The starting design was a nanobody (VHH) for which modelling found no reliable position on its target, an acyl-CoA transferase from Brevundimonas. All structures and binding outcomes here were computed, not measured.

Target sequence, possibly one domain of the enzyme: MTLHRHAVADALEALLKRVFPNAEVKRDAEAPSRPPAGGLVILRDSDPGEPEVTLSPLSYSYNHAFGVEIVSPSATGSHGLGDMLAELGEVIEGARDLGGLTEWLEATAPDLDDLAAAGAPSVATAMFDLIATYTIPSPLH

Starting nanobody: EVQLVESGGGLVQAGGSLRLSCVASGIDIEDRIMAWYRQPPGNERDWVATIYGDGIFVADSVKGRFTVSRDNAKNTLYLQMNSLEPEDTATYYCWDAEEVIWGQGTLVTVSS

The two are predicted to dock like this:
């Protein structure tokens, strides 16, 4: 038995692995002190929040945010990060329904950790949400 | 290497039934997220139904009339279409989430 939210999470992970075949893709993990050379992507599930409830028929609509952290490939730094974000953006434009699991899939603007900051490591990171909008007939569906 | 091949389309009278097949090769379909889409003539491709594990998700426009299933031994995904309407006329495509690939499609024409 797979809850709808778990199917969404699994589909998001699959999409990230497809877009970033050279990166290590993890679920709900702490970022390591030394990231993989090909880059790192961490997908984090969260509370789907309060649904919008409609009647006739009874349905529950969620805007479920999944946290995403991307760490650039070690060889390319912020340039590689920019390429990864651009590619993901293009894929999302073609996958808004996530194989019918969502009504809409959207990324928030990333919070970027600038390499130029004093004392910062040479690693570039991005943090943002993937917001999956879906409607189910019950919260436990 | 990975292929999805749809079949079973054809001409059918309104109110009739048809079962489409999608045979996969190069992947094992068990527990994968797979879907059916359709593209009506002159229109955009629409989502029809998705299967993930034992979960089935169906578009409102076909709820109660269409269902999706799979036969893991035959590595085949099915779309059972009942109570067909002329509005169901479309090319139907099989889709796999992990490889992000499509089949070539199979045409279903529903006549009055």
């Amino acid at each position: 038995m797979t809850l709808h939210r778990h199917a969404v999470a699994d589909a998001l992970e699959a999409l990230l692995k497809r877009v970033f075949p050279n990166a290590e893709v993890k679920r709900d993990a702490e970022a390591p002190s030394r990231p993989p050379a090909g880059g790192l992507v961490i997908l984090r599930d969260s509370d789907p929040g309060e649904p919008e409830v409609t009647l006739s028929p009874l349905s529950y609509s969620y805007n479920h945010a999944f946290g995403v952290e991307i760490v650039s490939p070690s060889a390319t730094g912020s340039h590689g990060l920019g390429d990864m974000l651009a590619e993901l953006g293009e894929v999302i434009e073609g996958a808004r329904d996530l194989g019918g699991l969502t009504e809409w899939l959207e990324a928030t603007a990333p919070d970027l950790d600038d390499l130029a900051a004093a004392g910062a490591p040479s690693v570039a990171t991005a943090m943002f949400d993937l917001i999956a909008t879906y409607t189910i007939p019950s919260p436990l569906h | 290497e990975v292929q999805l091949v749809e079949s079973g389309g054809g001409l059918v009278q309104a109110g009739g039934s048809l079962r489409l097949s999608c045979v996969a090769s190069g992947i094992d379909i068990e527990d994968r997220i797979m879907a059916w889409y359709r593209q009506p003539p002159g229109n955009e491709r629409d989502w029809v139904a998705t299967i993930y594990g034992d979960g089935i998700f169906v578009a409102d426009s076909v709820k109660g009339r269409f269902t999706v299933s799979r036969d893991n031994a035959k590595n085949t995904l099915y779309l059972q279409m009942n109570s067909l309407e002329p509005e169901d006329t479309a090319t139907y495509y099989c889709w796999d989430a992990e490889e992000v690939i499509w089949g070539q499609g199979t045409l279903v024409t529903v006549s009055s």

Residues are numbered sequentially along each chain, not by an antibody scheme. Each variant was made from, and compared with, the best design up to that point, called the parent sequence.

The first edit was Val58→Tyr in the binder's CDR2, where the valine had no assignable contacts. Incorporating it was predicted to reduce affinity, and it was dropped. The variant also lacked a reliable pose, so contacts could not explain the loss.

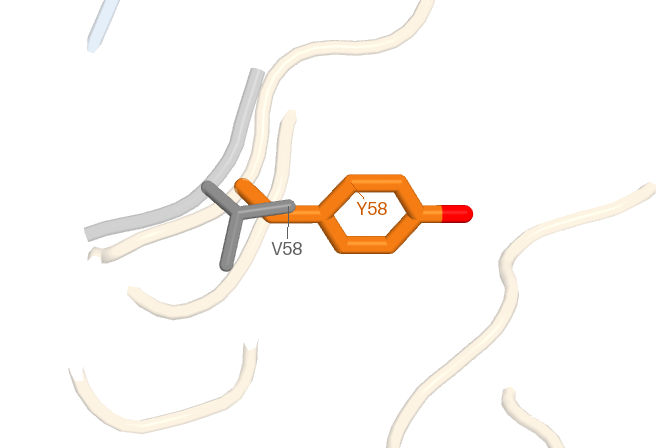
Close-up of Val58→Tyr, with the old side chain gray and the new one orange; target residues, blue in the close-ups, are too distant to be drawn here. Here and below, any dashes link polar atoms that lie close in one sampled model; the text follows the consensus of the predictions, so the two can differ.

The next variant paired Thr50→Ile with Asp54→Tyr, two CDR2 positions likewise without known partners. Once both were in the sequence, computed affinity was lower, and neither was kept. Placement on the target remained uncertain, and the effects of the two edits could not be separated.

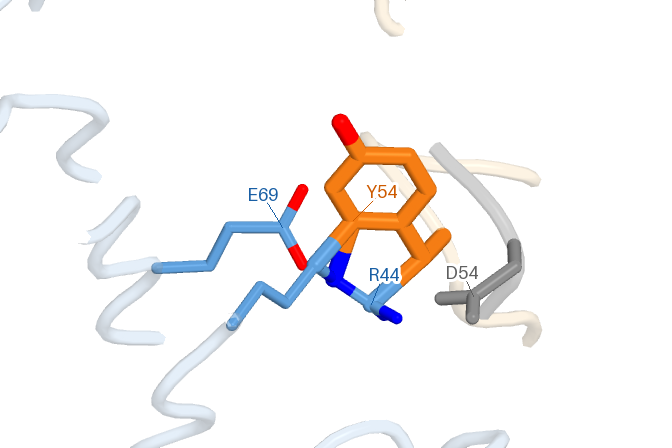
Asp54→Tyr with target Arg44 and Glu69, the old binder laid onto the new pose.

Met34→Leu in CDR1 came together with Gly53→Glu in CDR2, again with no earlier contacts to compare. The prediction marked this variant as probably a better binder, and it became the parent sequence. It had a defined pose, in which Glu53 hydrogen-bonded to target Thr2, although its negative charge lay near that of target Asp10. Leu34 made no consistent contact. The hydrogen bond may have helped locate CDR2, but the leucine could also have acted through the nanobody's core.

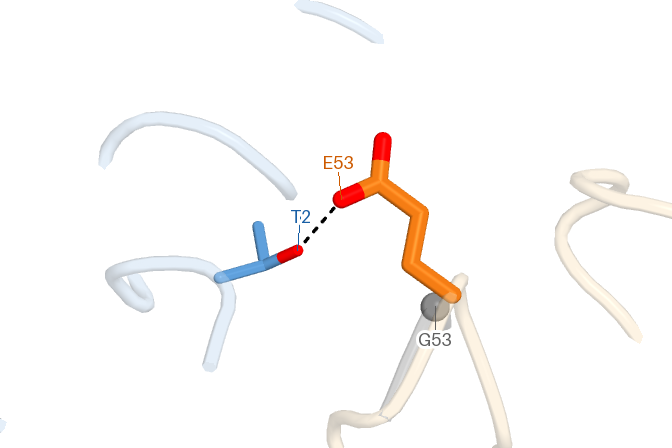
Gly53→Glu with target Thr2.

In CDR3, Val100→Arg replaced a valine that rested against target Arg18. The edit greatly weakened predicted binding and was discarded. The nanobody could no longer be placed with confidence. A target arginine offers both a nonpolar stem and a charged tip, and valine probably used the stem, whereas a second arginine would have been repelled by the tip.

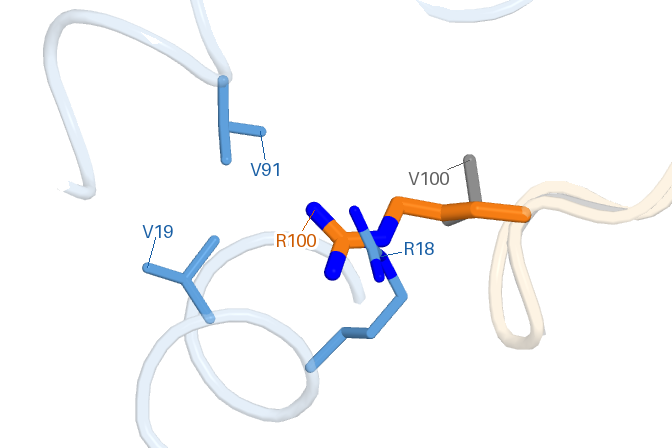
Val100→Arg laid onto the earlier design's pose, with target Arg18, Val19 and Val91.

Val100→Leu changed the same valine beside target Arg18. This variant was expected to associate with the target more readily than the parent sequence, and it was carried forward. Leucine kept the Arg18 contact, while the backbone of binder Glu99 gained a hydrogen bond to that arginine and binder Asp54 met target Met1. A longer, still uncharged side chain apparently seated the loop better.

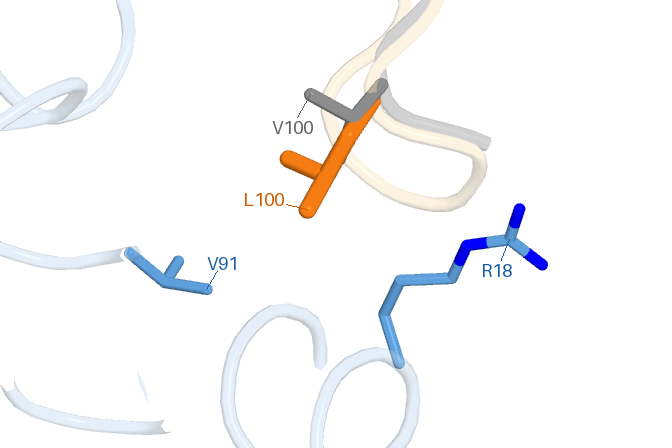
Val100→Leu with target Arg18 and Val91.

Tyr52→Met exchanged a CDR2 tyrosine that lay against target Thr2, Ala7 and Asp10 and hydrogen-bonded to the aspartate. Incorporating methionine sharply reduced predicted affinity, so tyrosine stayed. The variant had no dependable pose. A flexible thioether chain presumably could not replace a flat, rigid ring bearing a hydrogen-bond donor.

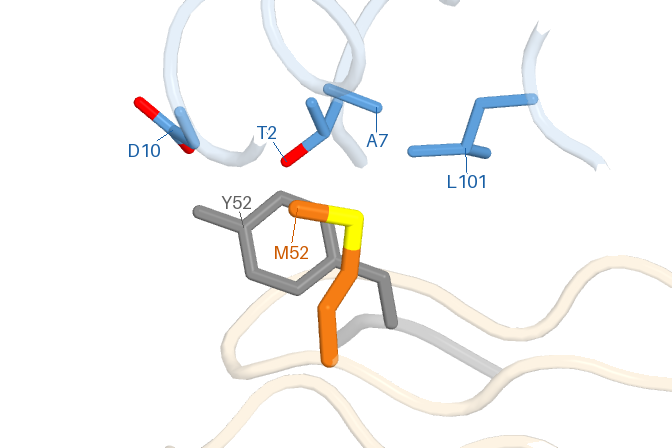
Tyr52→Met with target Thr2, Ala7, Asp10 and Leu101.

Ala97→Leu enlarged a CDR3 residue that had no consistent contact with the target. With leucine in the sequence, computed affinity was much higher, and the edit was kept. Leu97 reached target Ala11, Ala14 and Leu98, and binder Leu100 now also touched target Leu15. Alanines leave room on a helix face for a larger neighbour, and the leucine probably filled a nonpolar space that the original methyl group could not reach.

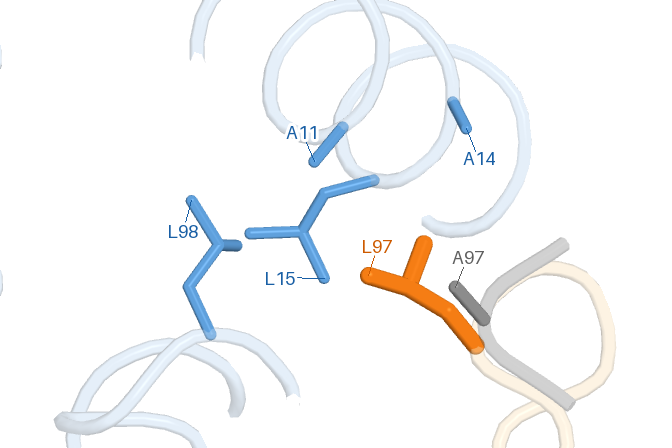
Ala97→Leu with target Ala11, Ala14, Leu15 and Leu98.

Phe57→Lys replaced a CDR2 ring that sat against target His4 and Leu101. The model marked it as probably a far worse binder, and the parent sequence stood. Lysine kept the His4 contact and hydrogen-bonded to the backbone of target Gly100, but no longer touched Leu101. Binder Tyr52 picked up that leucine and lost its packing and hydrogen bond with target Asp10, while binder Glu53 lost its bond to target Thr2. In this sequence, the edit seemed to unsettle the rest of CDR2.

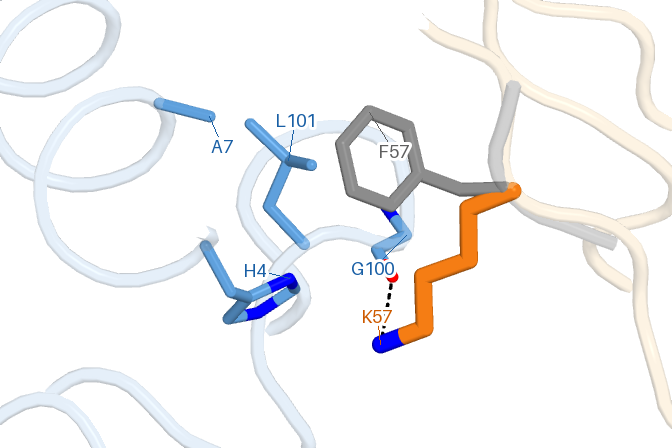
Phe57→Lys with target His4, Ala7, Gly100 and Leu101.

Ile33→Val shortened a CDR1 side chain that touched target Ala11 and Leu101. The edit had essentially no effect on predicted binding and was not adopted. Valine reached the same residues, suggesting that isoleucine's extra carbon contributed little.

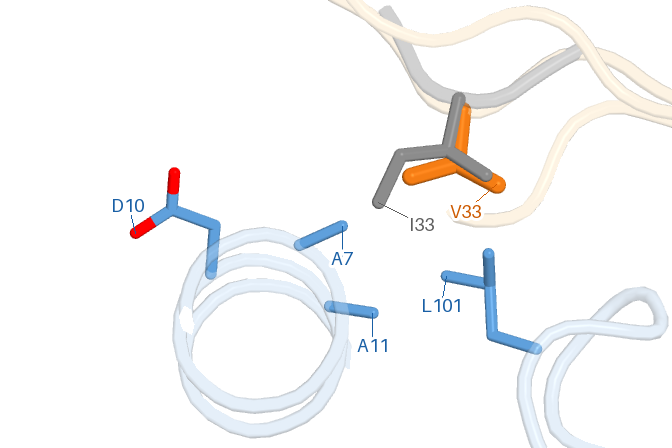
Ile33→Val with target Ala7, Asp10, Ala11 and Leu101.

Another variant combined Gly55→Leu, Phe57→Lys and Glu98→Asn. In the parent sequence, Gly55 had no stable partner, Phe57 lay against target His4 and Leu101, and Glu98 grazed target Arg18. The variant was predicted to associate more readily, and all three edits were carried forward. Leu55 packed against target Thr2 and His4, Lys57 touched His4, and Asn98 brushed target Ala14 and Arg18. Binder Ile33 lost target Leu101, and binder Trp47 lost a hydrogen bond to the backbone of target Gly99. Since Phe57→Lys alone had fared so poorly, its companions apparently offset or altered its effect. The new Leu55 packing was a plausible cause, though no variant isolated it.

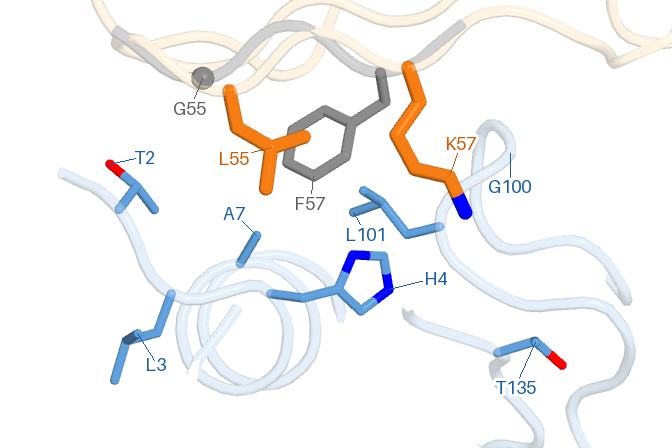
Phe57→Lys and Gly55→Leu with target Thr2, Leu3, His4, Ala7, Gly100, Leu101 and Thr135.

Ile33→Trp changed the CDR1 isoleucine, which by then touched only target Ala11. Incorporating tryptophan reduced modelled affinity, and the edit was dropped. The indole contacted target Ala7, Asp10, Ala11 and Leu101, binder Trp47 packed against target Gly99 and regained its bond there, and binder Leu100 reached target Val91. However, binder Tyr52 lost its packing against target Thr2 and Ala7 and its hydrogen bond to Asp10. The bulky ring probably crowded the tyrosine, costing more than the added contacts repaid.

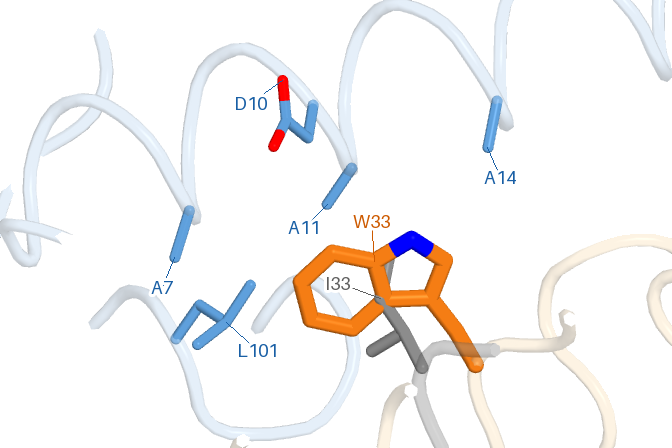
Ile33→Trp with target Ala7, Asp10, Ala11, Ala14 and Leu101.

Leu55→Val trimmed the side chain lying against target Thr2 and His4. Once valine was in place, expected affinity was about unchanged, and the parent sequence kept leucine. Valine touched only target Thr2, which gained a contact with binder Asp54 and lost its contact with binder Tyr52. Reaching His4 from this position therefore appeared dispensable.

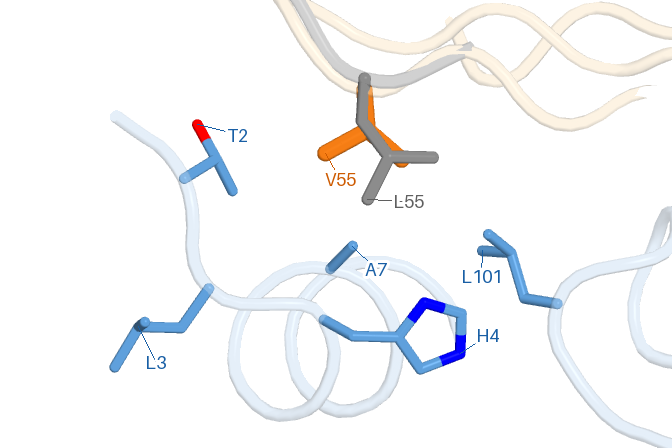
Leu55→Val with target Thr2, Leu3, His4, Ala7 and Leu101.

Trp95→Gln replaced a CDR3 ring resting on target Gly99. By the prediction this was probably a neutral change, and it was not kept. Glutamine only skimmed the glycine. Binder Leu97 gained target Gly99 and lost Ala11, while binder Asp54 hydrogen-bonded to the backbone of target Met1. These adjustments may have compensated, or the ring may have contributed little.

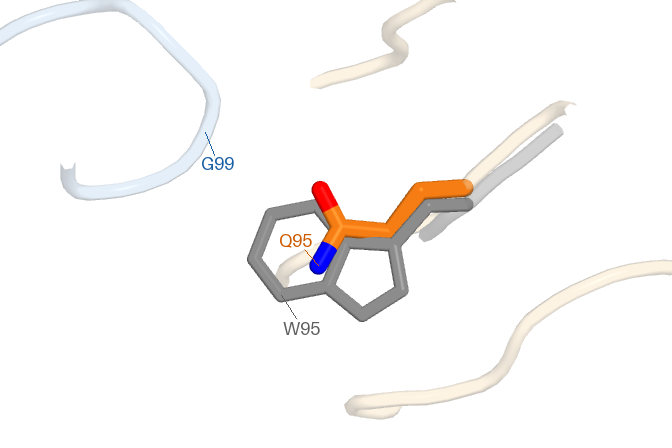
Trp95→Gln with target Gly99.

Asp31→Asn removed the charge from a CDR1 residue with no lasting target contact. The edit left computed binding about the same, and aspartate was retained. Asparagine found no steady partner either, as would be expected for a position outside the interface.

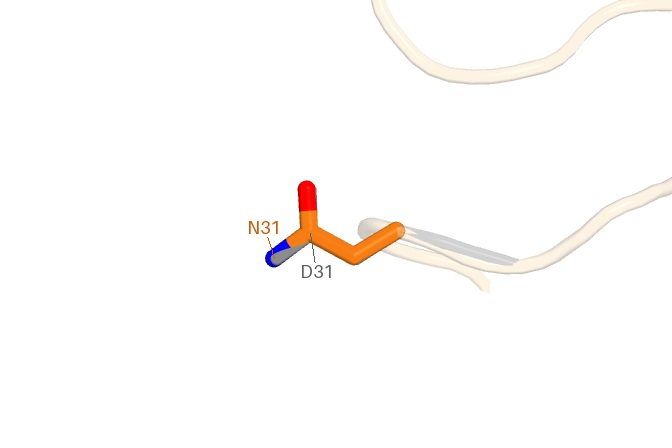
Asp31→Asn, with no target residue near enough to be drawn.

Tyr52→Thr was paired with Leu100→Lys. The tyrosine had touched target Thr2, Ala7 and Asp10, with a hydrogen bond to Asp10, and the leucine had lain against target Leu15 and Arg18. This variant was predicted to associate far less readily than the parent sequence and was discarded. Thr52 made no consistent contact, and Lys100 lost Leu15 while placing its positive charge against Arg18. Binder Glu53 left target Thr2 and Asp10, and binder Asp54 left target Met1 and approached the like-charged Asp10. Binder Leu55 did gain target Ala7, and the backbone of binder Leu97 bonded to Arg18. Lost ring packing and charge repulsion were both likely costs, consistent with the earlier single edits at these positions.

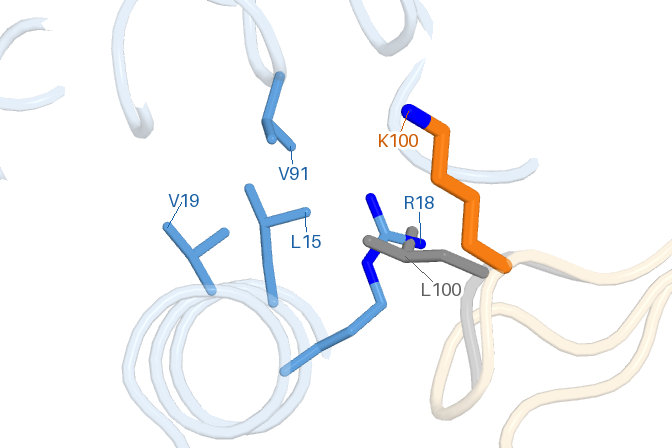
Leu100→Lys with target Leu15, Arg18, Val19 and Val91.

Tyr52→Phe and Leu100→Phe changed the same two residues, starting from the same contacts around target Asp10 and Arg18. Incorporating the pair reduced predicted affinity, and neither was kept. Phe52 preserved the packing against target Thr2, Ala7 and Asp10 but could not form the hydrogen bond. Phe100 touched target Leu15, Arg18 and also Val91. The missing hydroxyl was a plausible cause, although a poorer fit of the ring at position 100 could not be excluded.

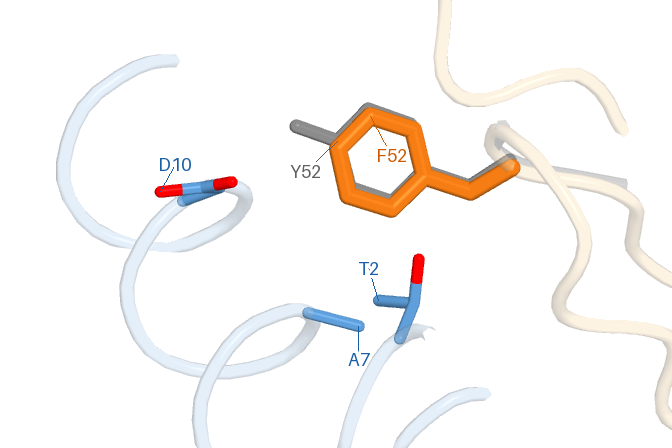
Tyr52→Phe with target Thr2, Ala7 and Asp10.

The best design overall carried Met34→Leu, Gly53→Glu, Gly55→Leu, Phe57→Lys, Ala97→Leu, Glu98→Asn and Val100→Leu. It had a confidently modelled interface and was predicted to bind far better than the start.

Final nanobody: EVQLVESGGGLVQAGGSLRLSCVASGIDIEDRILAWYRQPPGNERDWVATIYEDLIKVADSVKGRFTVSRDNAKNTLYLQMNSLEPEDTATYYCWDLNELIWGQGTLVTVSS

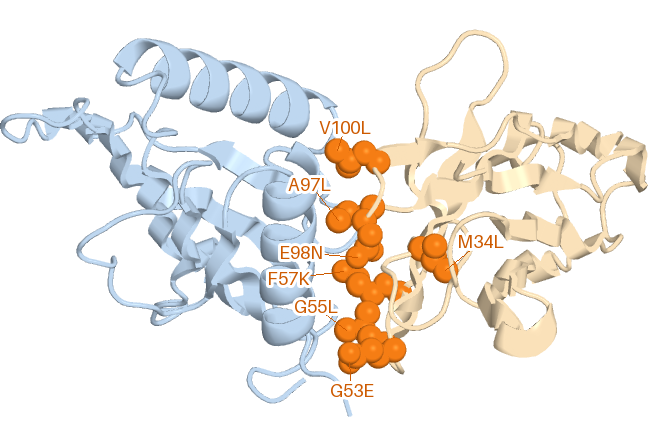
The whole final complex, with the target pale blue, the binder pale orange and the side chains that differ from the start as orange spheres.

Taken together, the predictions favored a binder covering the target's N-terminus, the helix face from His4 to Arg18, and the loop from Asp97 to Leu101. In CDR3 they favored medium-sized aliphatic side chains: Leu97 against target Ala11, Ala14 and Leu98, and Leu100 against target Leu15 and Arg18. In CDR2 they favored Tyr52, with its ring against the helix and its hydroxyl bonded to target Asp10. Around it, binder Glu53 and Asp54 hydrogen-bonded to target Thr2, and either leucine or valine served at position 55. The target loop was met by hydrogen bonds from binder Tyr37 to target Asp97 and from binder Thr50 to the backbone of target Gly99, though neither was tested alone.

The predictions tolerated valine at binder position 33, glutamine at 95 and asparagine at 31, but accepted lysine at 57 only alongside the edits at 55 and 98. They argued against a positive charge at position 100 beside target Arg18, against giving up the ring of Tyr52, and against bulk at position 33 that added contacts at the tyrosine's expense.